# Side-chain changes in a minibinder against an SDR family oxidoreductase

The starting design was a 66-residue minibinder with two helices lying against an SDR family NAD(P)-dependent oxidoreductase from Pseudomonadota.

Target: MNNIYESRDVFVSGGSRGLGSNLVKQLLARGVNRLYVTARRLRSLDELVELGEGKVIPLCMELTDIESIKAAVYEAKSASIVINNAGDLHFGNVLTMQMEEIKHDMMVNHFGTLQVIRAFYPYIKHLNSPRIVNVLSIVSLASKAGIGGYATSKAAAFSATQAIRGTLSKEGVKVHAAFPGGMDTDMLAPVTSEDKDDPAVIAEEILDQVANDVLDIYPGHGKGVGALWKTDPRQLERQFTGA

Starting design: MPKPLTPKQRRKAQVHNFRAIYRMYAEGEMSKEAFERLKQRLIDDFGDDFKRAYEADPELRALVDQ

Here is the predicted structure of the unmutated complex.
């Protein structure tokens, strides 16, 4: 029953919709002191600002712009829990789609996440019980045709998460990775079709498992994907790609 | 059903973000070129209400006129 979020300053990137907005709502319910929430457009956060009753501080941030990242992080430097949830996704065949779309997903999901962490690093390493949470994807573990550029970016971010964890564990910072699946579409398991995860439930599971010091979190239907990946990664690949 | 922000509440969020980039610029952590670019992005995000807010809010004018 350990509420690690009570009275903490927390940063959530990409809070305007989906999992991000549900993470914000869950954090507010857990009694955070201040919640810095980013979006590319501030007005997309209006409902969360109203709900937060003074606790939600909306920040304009663009993950493809390092100066934007630095400015948002500088304002949020008191955050002892950093949740990297913002991302972007382009559909397409990696052999034929626009290279700019592949590069964009890499720039947002991998390099943007890394730059946020690099910007927080000089501040967060000095705070009490600090945590970084990277919201990745089940496609960090095995790719899926039709979103291969996105999956590539999430695999890169997973590798970077492991490197960052190795460094920061020596400095007292816990680094978590979460591997959610599709919240509108179940693309995970051969034994379940049309199963979709509720982003409110996924947000709750992520925050609970962070509080329980679980470093790699497989919420909802990600649980089965994680288990298969650990025992038969080729079979997981076959299920995701048909190959 | 959550209420939309009033124009005054929205202006507070916008001014906060102008203040954030100004802090970095004033402290030597951001170039003039980057400050001007991010300032313009915040003006654009503010939208049609910017001119009226600028005229009505001395703090916003000070932050923008840097």
């Amino acid at each position: 029953m350990n509420n690690i979020y009570e009275s903490r300053d927390v940063f959530v990137s990409g809070g305007s919709r989906g999992l991000g907005s549900n993470l914000v709502k869950q954090l507010l319910a857990r009694g955070v002191n201040r919640l810095y929430v980013t979006a590319r457009r501030l007005r997309s956060l209006d409902e969360l600002v109203e709900l937060g009753e003074g606790k939600v501080i909306p920040l304009c941030m663009e993950l493809t712009d390092i100066e934007s990242i630095k400015a948002a992080v500088y304002e949020a430097k008191s955050a002892s829990i950093v949740i990297n949830n913002a991302g972007d996704l382009h559909f397409g065949n990696v052999l034929t789609m626009q290279m700019e779309e592949i590069k964009h997903d890499m720039m947002v999901n991998h390099f943007g996440t890394l730059q946020v962490i690099r910007a927080f690093y000089p501040y967060i390493k000095h705070l009490n019980s600090p945590r970084i949470v990277n919201v990745l994807s089940i496609v960090s573990l095995a790719s899926k045709a039709g979103i291969g550029g996105y999956a590539t970016s999430k695999a890169a971010a997973f590798s970077a998460t492991q490197a960052i964890r190795g460094t920061l564990s020596k400095e007292g910072v816990k680094v978590h990775a979460a591997f959610p699946g599709g919240m509108d579409t179940d693309m995970l398991a051969p034994v379940t079709s049309e199963d979709k995860d509720d982003p409110a439930v996924i947000a709750e599971e992520i925050l609970d498992q962070v509080a329980n010091d679980v470093l790699d979190i497989y919420p909802g239907h990600g649980k089965g994907v994680g288990a298969l990946w650990k025992t038969d990664p080729r079979q997981l690949e076959r299920q995701f790609t048909g190959a | 059903m959550p209420k939309p922000l009033t124009p005054k509440q929205r202006r507070k969020a916008q001014v906060h973000n102008f203040r954030a980039i100004y802090r970095m610029y004033a402290e030597g952590e951001m170039s003039k070129e980057a400050f001007e670019r991010l300032k313009q992005r915040l003006i654009d995000d503010f939208g049609d209400d910017f001119k009226r807010a600028y005229e009505a809010d001395p703090e916003l004018r000070a932050l923008v006129d840097q």

From the binder's first helix, Asn17 hydrogen-bonded to a target strand, and His16 to target Glu75. From the second, Arg37 and Arg41 formed salt bridges with target Asp65.

Nothing was measured in a laboratory: all structures and outcomes came from a computational model. Each trial changed the parent, meaning the best design so far.

## Trial 1: Gln9Tyr and Glu27Asp

At opposite ends of the first helix, Gln9 grazed target Glu50 and Glu27 hydrogen-bonded to target Tyr74. The variant was predicted to bind more tightly and became the parent.

Tyr9 lay against target Val49, Glu50, Glu53 and Gly54, while Asp27 kept the hydrogen bond. Binder Thr6 and Lys12 gained hydrogen bonds to target Glu50 and Gly54, respectively. The broad ring probably helped seat this end, though neither change was tested alone.

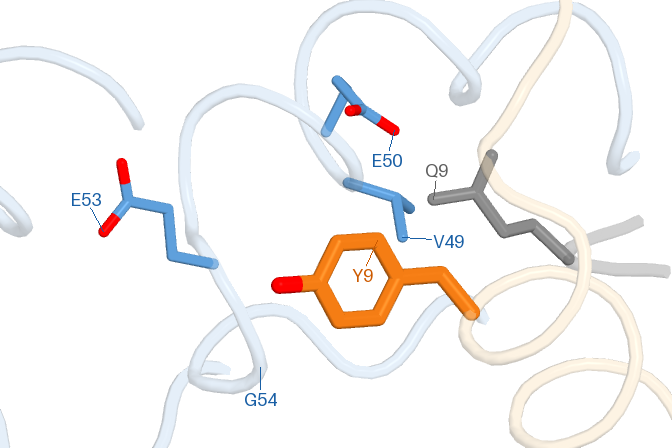
Gln9Tyr, with the old side chain gray, the new one orange, and target Val49, Glu50, Glu53 and Gly54 blue. In every panel, a dashed line is a polar contact in that particular model; the description keeps to bonds found in a majority of the models.

## Trial 2: Ala20Lys and Asp27Leu

Ala20 sat against target Ala71 and Glu75, and Asp27 hydrogen-bonded to target Tyr74. This pair came out far behind in the prediction, with no reliable placement. Lysine may have been too long for alanine's space, and leucine's side chain cannot hydrogen-bond.

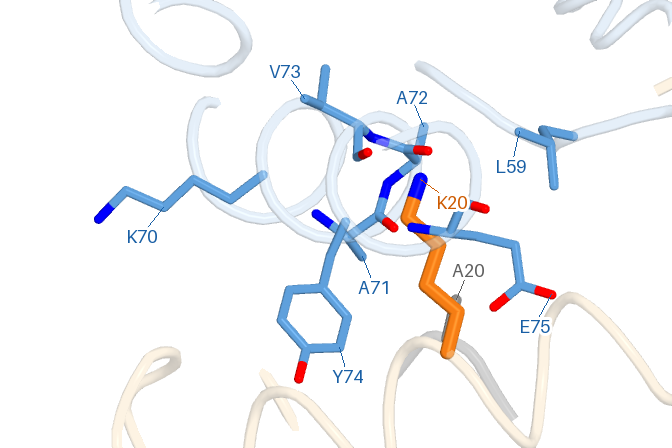
Ala20Lys laid onto the parent's pose, near target Ala71, Tyr74 and Glu75.

## Trial 3: Tyr9Glu, Ala20Gly and Met24Arg

Tyr9 covered the target's Glu50 patch, while Ala20 and Met24 shared target Ala71, with Met24 also reaching Lys70 and Tyr74. By the model, the variant was far less likely to bind, and its pose was uncertain. Repulsion was plausible at both positions 9 and 24.

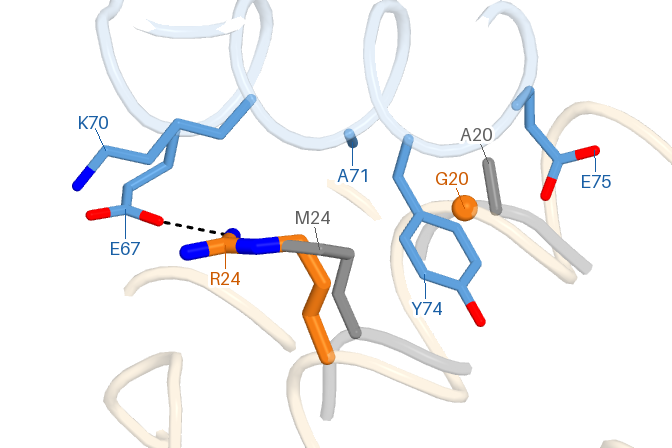
Met24Arg and Ala20Gly beside target Lys70, Ala71 and Tyr74.

## Trial 4: Thr6Arg, Tyr9Lys and Ala34Leu

Thr6, in the opening loop, joined Tyr9 at target Glu50, and Ala34 touched target Glu67. The changes were expected to reduce affinity sharply. No dependable pose emerged, suggesting that positive charge alone might not replace a close fit to this acidic patch.

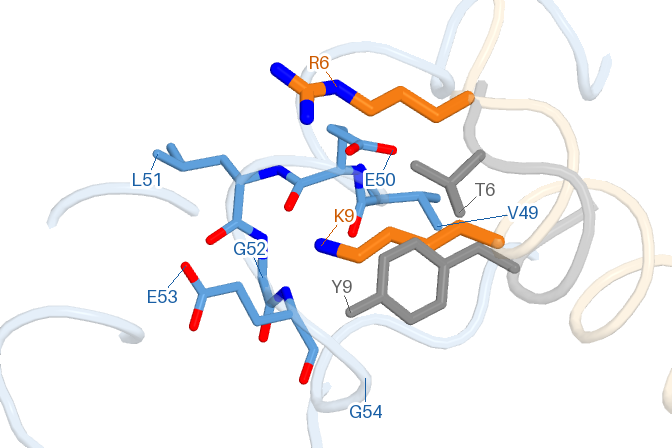
Tyr9Lys and Thr6Arg laid onto the parent's pose, near target Glu50 and Glu53.

## Trial 5: Lys12Glu, Arg19Glu and Arg41Lys

Lys12 hydrogen-bonded to the target's Gly54 backbone, while Arg19 and Arg41 paired with target Glu75 and Asp65. The variant was predicted to bind more weakly. All three interactions vanished, and Glu19 faced a like charge. Lys41 stayed positive but apparently lacked arginine's reach.

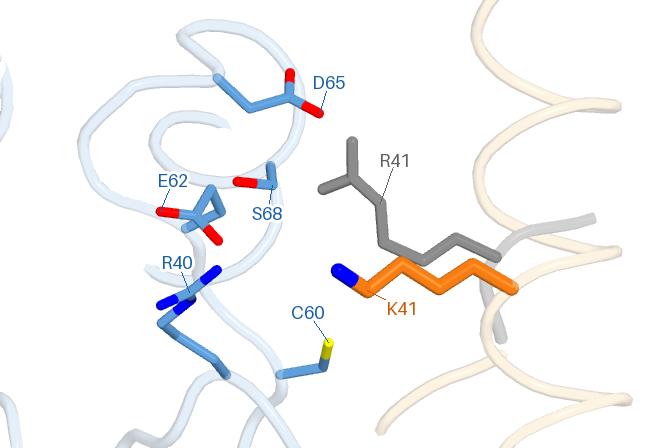
Arg41Lys with target Cys60, Glu62 and Asp65.

## Trial 6: Thr6Leu and Asn17Trp

Thr6 hydrogen-bonded to target Glu50, and Asn17 to the backbone of target Pro58 and Cys60. The replacements were predicted to destabilize the complex severely, leaving its geometry unresolved. Bulky tryptophan probably could not reproduce the small amide's bonds to the strand.

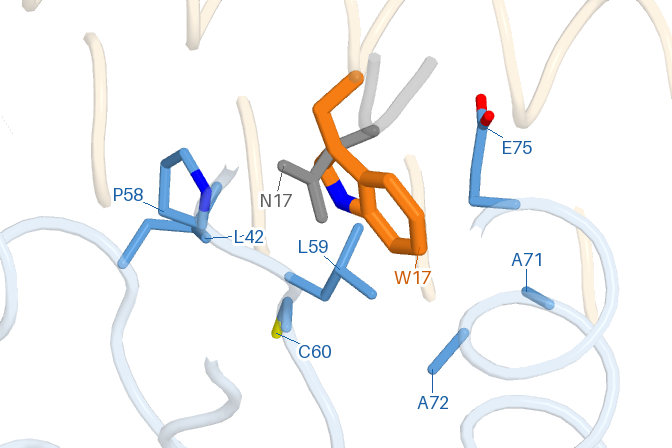
Asn17Trp beside target Pro58, Leu59 and Cys60.

## Trial 7: Thr6Arg, Arg19Tyr and Arg37Lys

The original residues engaged target Glu50, Glu75 and Asp65, respectively. The prediction put this variant far behind and could not place it reliably. Disturbing three polar anchors together may have been too costly.

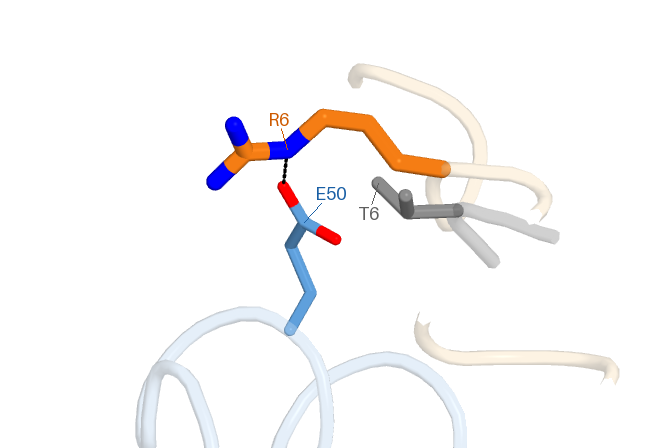
Thr6Arg near target Glu50.

## Trial 8: Lys12Ser, Arg23Tyr and Ala34Asp

Lys12 bonded to target Gly54, while Arg23 and Ala34 rested on target Tyr74 and Glu67. Together, the changes were expected to enhance affinity, and they were carried forward.

Ser12 only brushed target Ile57, and Asp34 sat against Glu67 despite their shared charge. Tyr23 met target Tyr74, so aromatic packing may have helped, but the contacts did not clearly explain the gain.

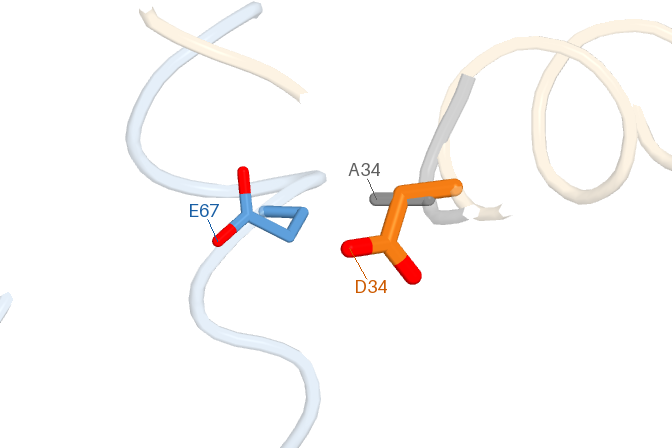
Ala34Asp beside target Glu67.

## Trial 9: Ser12Glu, Ala20Gly and Ser31Pro

Ser12 skimmed target Ile57, Ala20 met target Ala71 and Glu75, and loop residue Ser31 had no lasting partner. Binding became much less likely, by the model, with no trustworthy pose. Proline may have distorted the loop, or glutamate may have been repelled by the acidic surface.

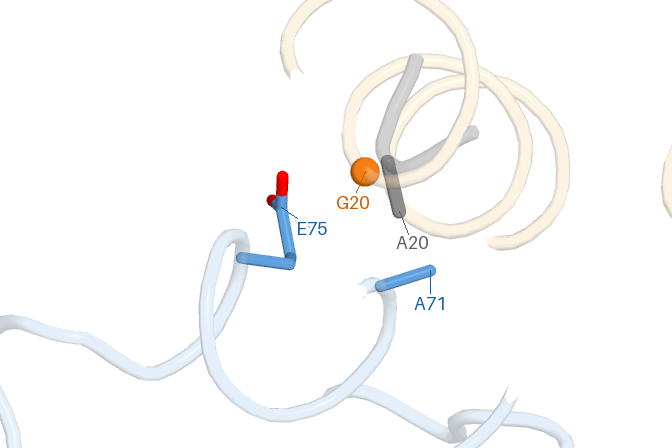
Ala20Gly with target Ala71 and Glu75.

## Trial 10: Gln14Val, Ala20Gly and Met24Ala

Gln14 by now made no consistent contact, while Ala20 and Met24 faced the target helix bearing Ala71 and Tyr74. The variant came out ahead in the prediction and became the parent.

Val14 stayed unengaged, Gly20 made only glancing contact, and Ala24 touched target Tyr74. Binder Arg19 and Asp27 gained packing, and the binder's Glu29 backbone bonded to target Lys70, although some contacts elsewhere disappeared. Smaller side chains perhaps let the helices settle closer. Gly20 had also appeared in two rejected variants, showing how much accompanying changes matter.

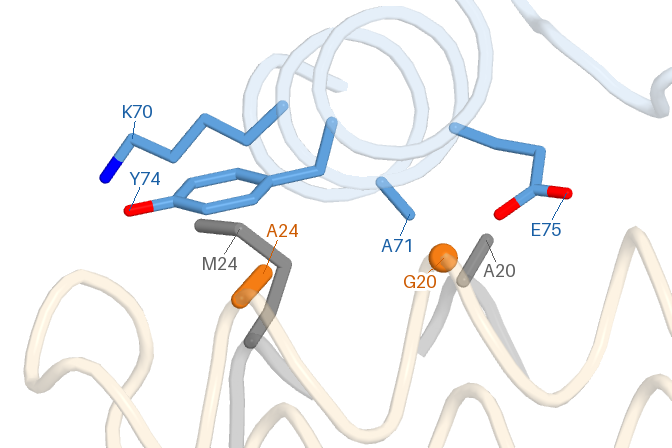
Met24Ala and Ala20Gly facing target Lys70, Ala71, Tyr74 and Glu75.

## Trial 11: Glu29Arg and Leu38Tyr

Glu29, between the helices, contacted target Lys70 and Tyr74, and Leu38 leaned on target Glu67. Much weaker binding was predicted. Tyr38 gained a hydrogen bond to target Asp65, but Arg29 lost the backbone bond to Lys70, possibly through charge repulsion.

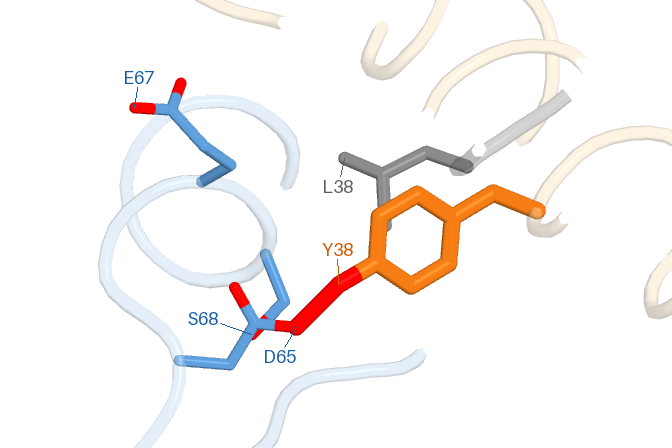
Leu38Tyr near target Asp65, Glu67 and Ser68.

## Trial 12: Tyr9Trp and Asp27Phe

Tyr9 occupied the target's Glu50 patch, and Asp27 adjoined target Tyr74. These changes were expected to reduce affinity. Trp9 lost Glu50, and although Phe27 kept Tyr74, binder Ala24 lost it. The larger side chains may have disturbed the fit.

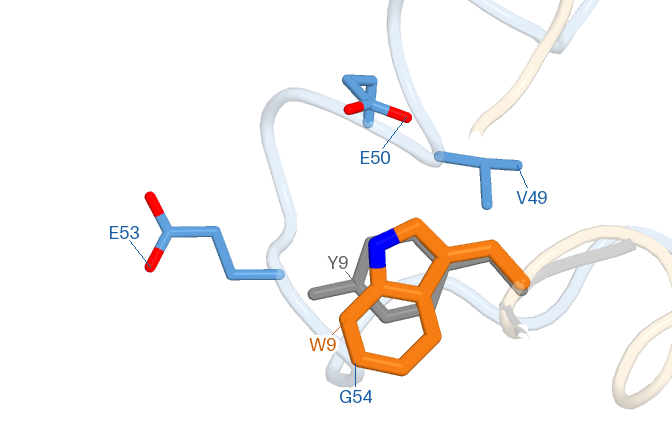
Tyr9Trp with target Val49, Glu50, Glu53 and Gly54.

## Trial 13: Ala24Met, Met30Lys and Asp34His

Ala24 touched target Tyr74, while Met30 and Asp34 touched target Glu67. The variant fell far behind in the prediction. Lys30 and His34 kept Glu67, and Met24 reached target Glu67, Lys70 and Ala71, but binder Glu29 lost its backbone bond. The restored bulk may have displaced the loop.

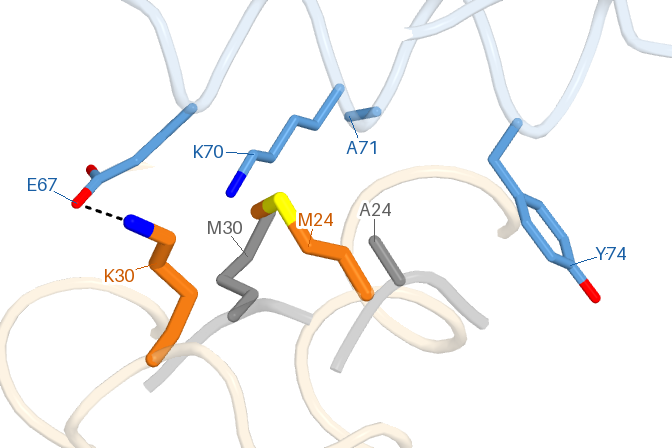
Ala24Met and Met30Lys beside target Glu67, Lys70, Ala71 and Tyr74.

## Trial 14: Leu5Ala and Ala24Ser

Leu5 nestled among target Asp46, Val49 and Glu50, and Ala24 met target Tyr74. The pair was predicted to destabilize the complex greatly. Ala5 disengaged, Ser24 made only faint contact, and binder Thr6 and Tyr9 both lost Glu50. Leucine had probably pinned the opening loop in place.

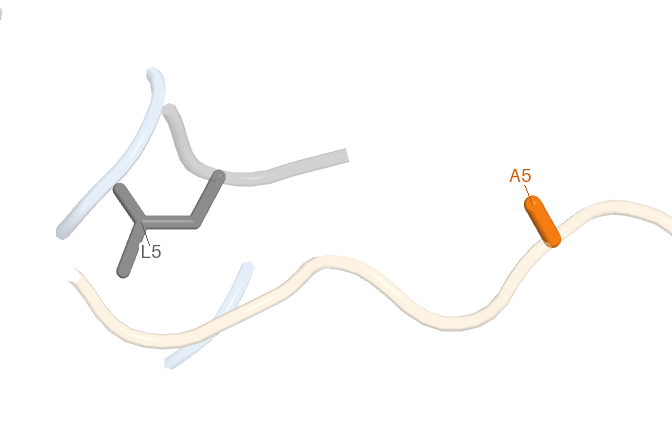
Leu5Ala, with the parent laid onto the new pose.

## Trial 15: Tyr9His and Met30Lys

Tyr9 lay across the target's Glu50 patch, and Met30 against target Glu67. The variant was predicted to bind far more weakly. His9 hydrogen-bonded to Glu50 and Lys30 retained Glu67, but binder Thr6 lost a hydrogen bond, and Ala24 and Asp27 left target Tyr74. The new bond apparently could not offset those losses.

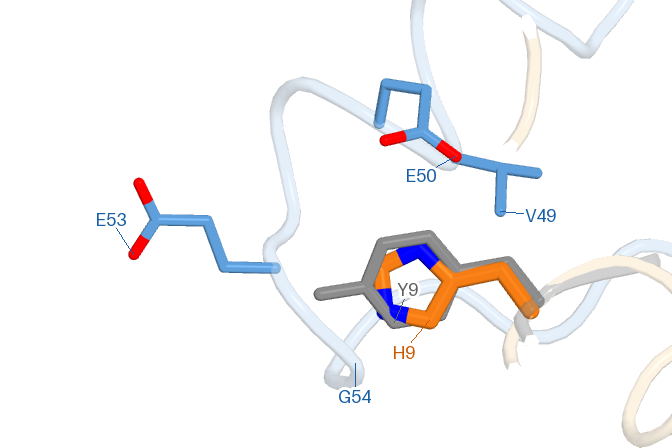
Tyr9His near target Val49, Glu50, Glu53 and Gly54.

## Trial 16: Thr6Tyr, Arg10Trp and Asp34Asn

Thr6 bonded to target Glu50, Arg10 paired with target Asp46, and Asp34 bordered target Glu67. Reduced affinity was expected. Tyr6 shifted toward target Leu42 and Pro58, seemingly displacing binder Leu5, while Trp10 found no partner. Asn34 removed a like-charge pairing, but any benefit was outweighed.

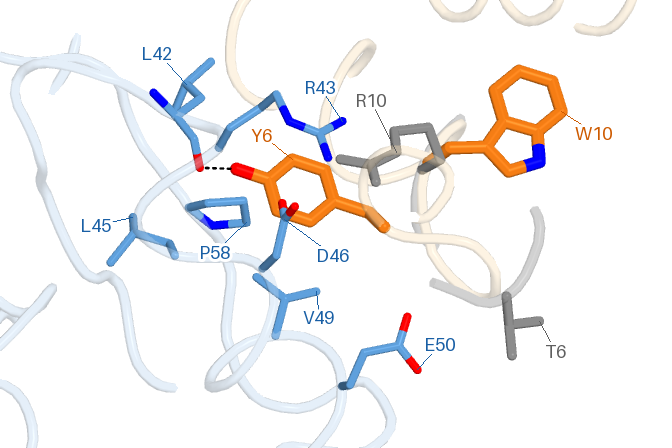
Thr6Tyr and Arg10Trp near target Leu42, Asp46 and Pro58, with the parent laid onto the new pose.

## Trial 17: Tyr9Gln, Asn17Ser and Arg37Lys

The original residues held the target's Glu50 patch, Pro58 strand and Asp65, respectively. The model rated this variant far less likely to bind and gave no credible pose. The smaller replacements may have loosened all three sites.

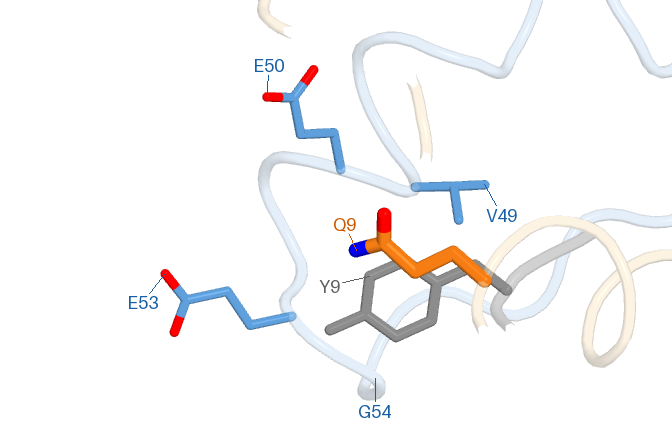
Tyr9Gln beside target Val49, Glu50, Glu53 and Gly54.

## The final design

The best design came from trial 10 and finished far ahead of the start in the prediction. It carried Gln9Tyr, Lys12Ser, Gln14Val, Ala20Gly, Arg23Tyr, Met24Ala, Glu27Asp and Ala34Asp.

Final design: MPKPLTPKYRRSAVVHNFRGIYYAYADGEMSKEDFERLKQRLIDDFGDDFKRAYEADPELRALVDQ

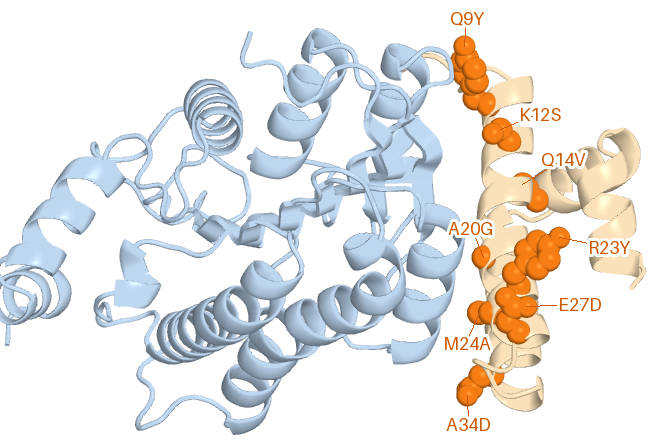
The final complex, with the target pale blue, the binder pale orange and changed side chains as orange spheres.

## What this target wants

Because changes always came in groups, preferences at single positions remained inferences. Around target Val49 and Glu50, the predictions favored leucine at binder position 5, hydrogen-bonding threonine at 6 and tyrosine at 9. Centrally, they favored keeping Asn17 on the target's strand, beside the untested His16. Arginines at 10, 19, 37 and 41 complemented target Asp46, Glu75 and Asp65. Facing target Ala71 and Tyr74, small residues at 20 and 24 were preferred, with binder Glu29 within reach of target Lys70.

The predictions argued against added bulk at 17, 20 or 24, charge at 9, trimming Leu5, and treating lysine as interchangeable with arginine.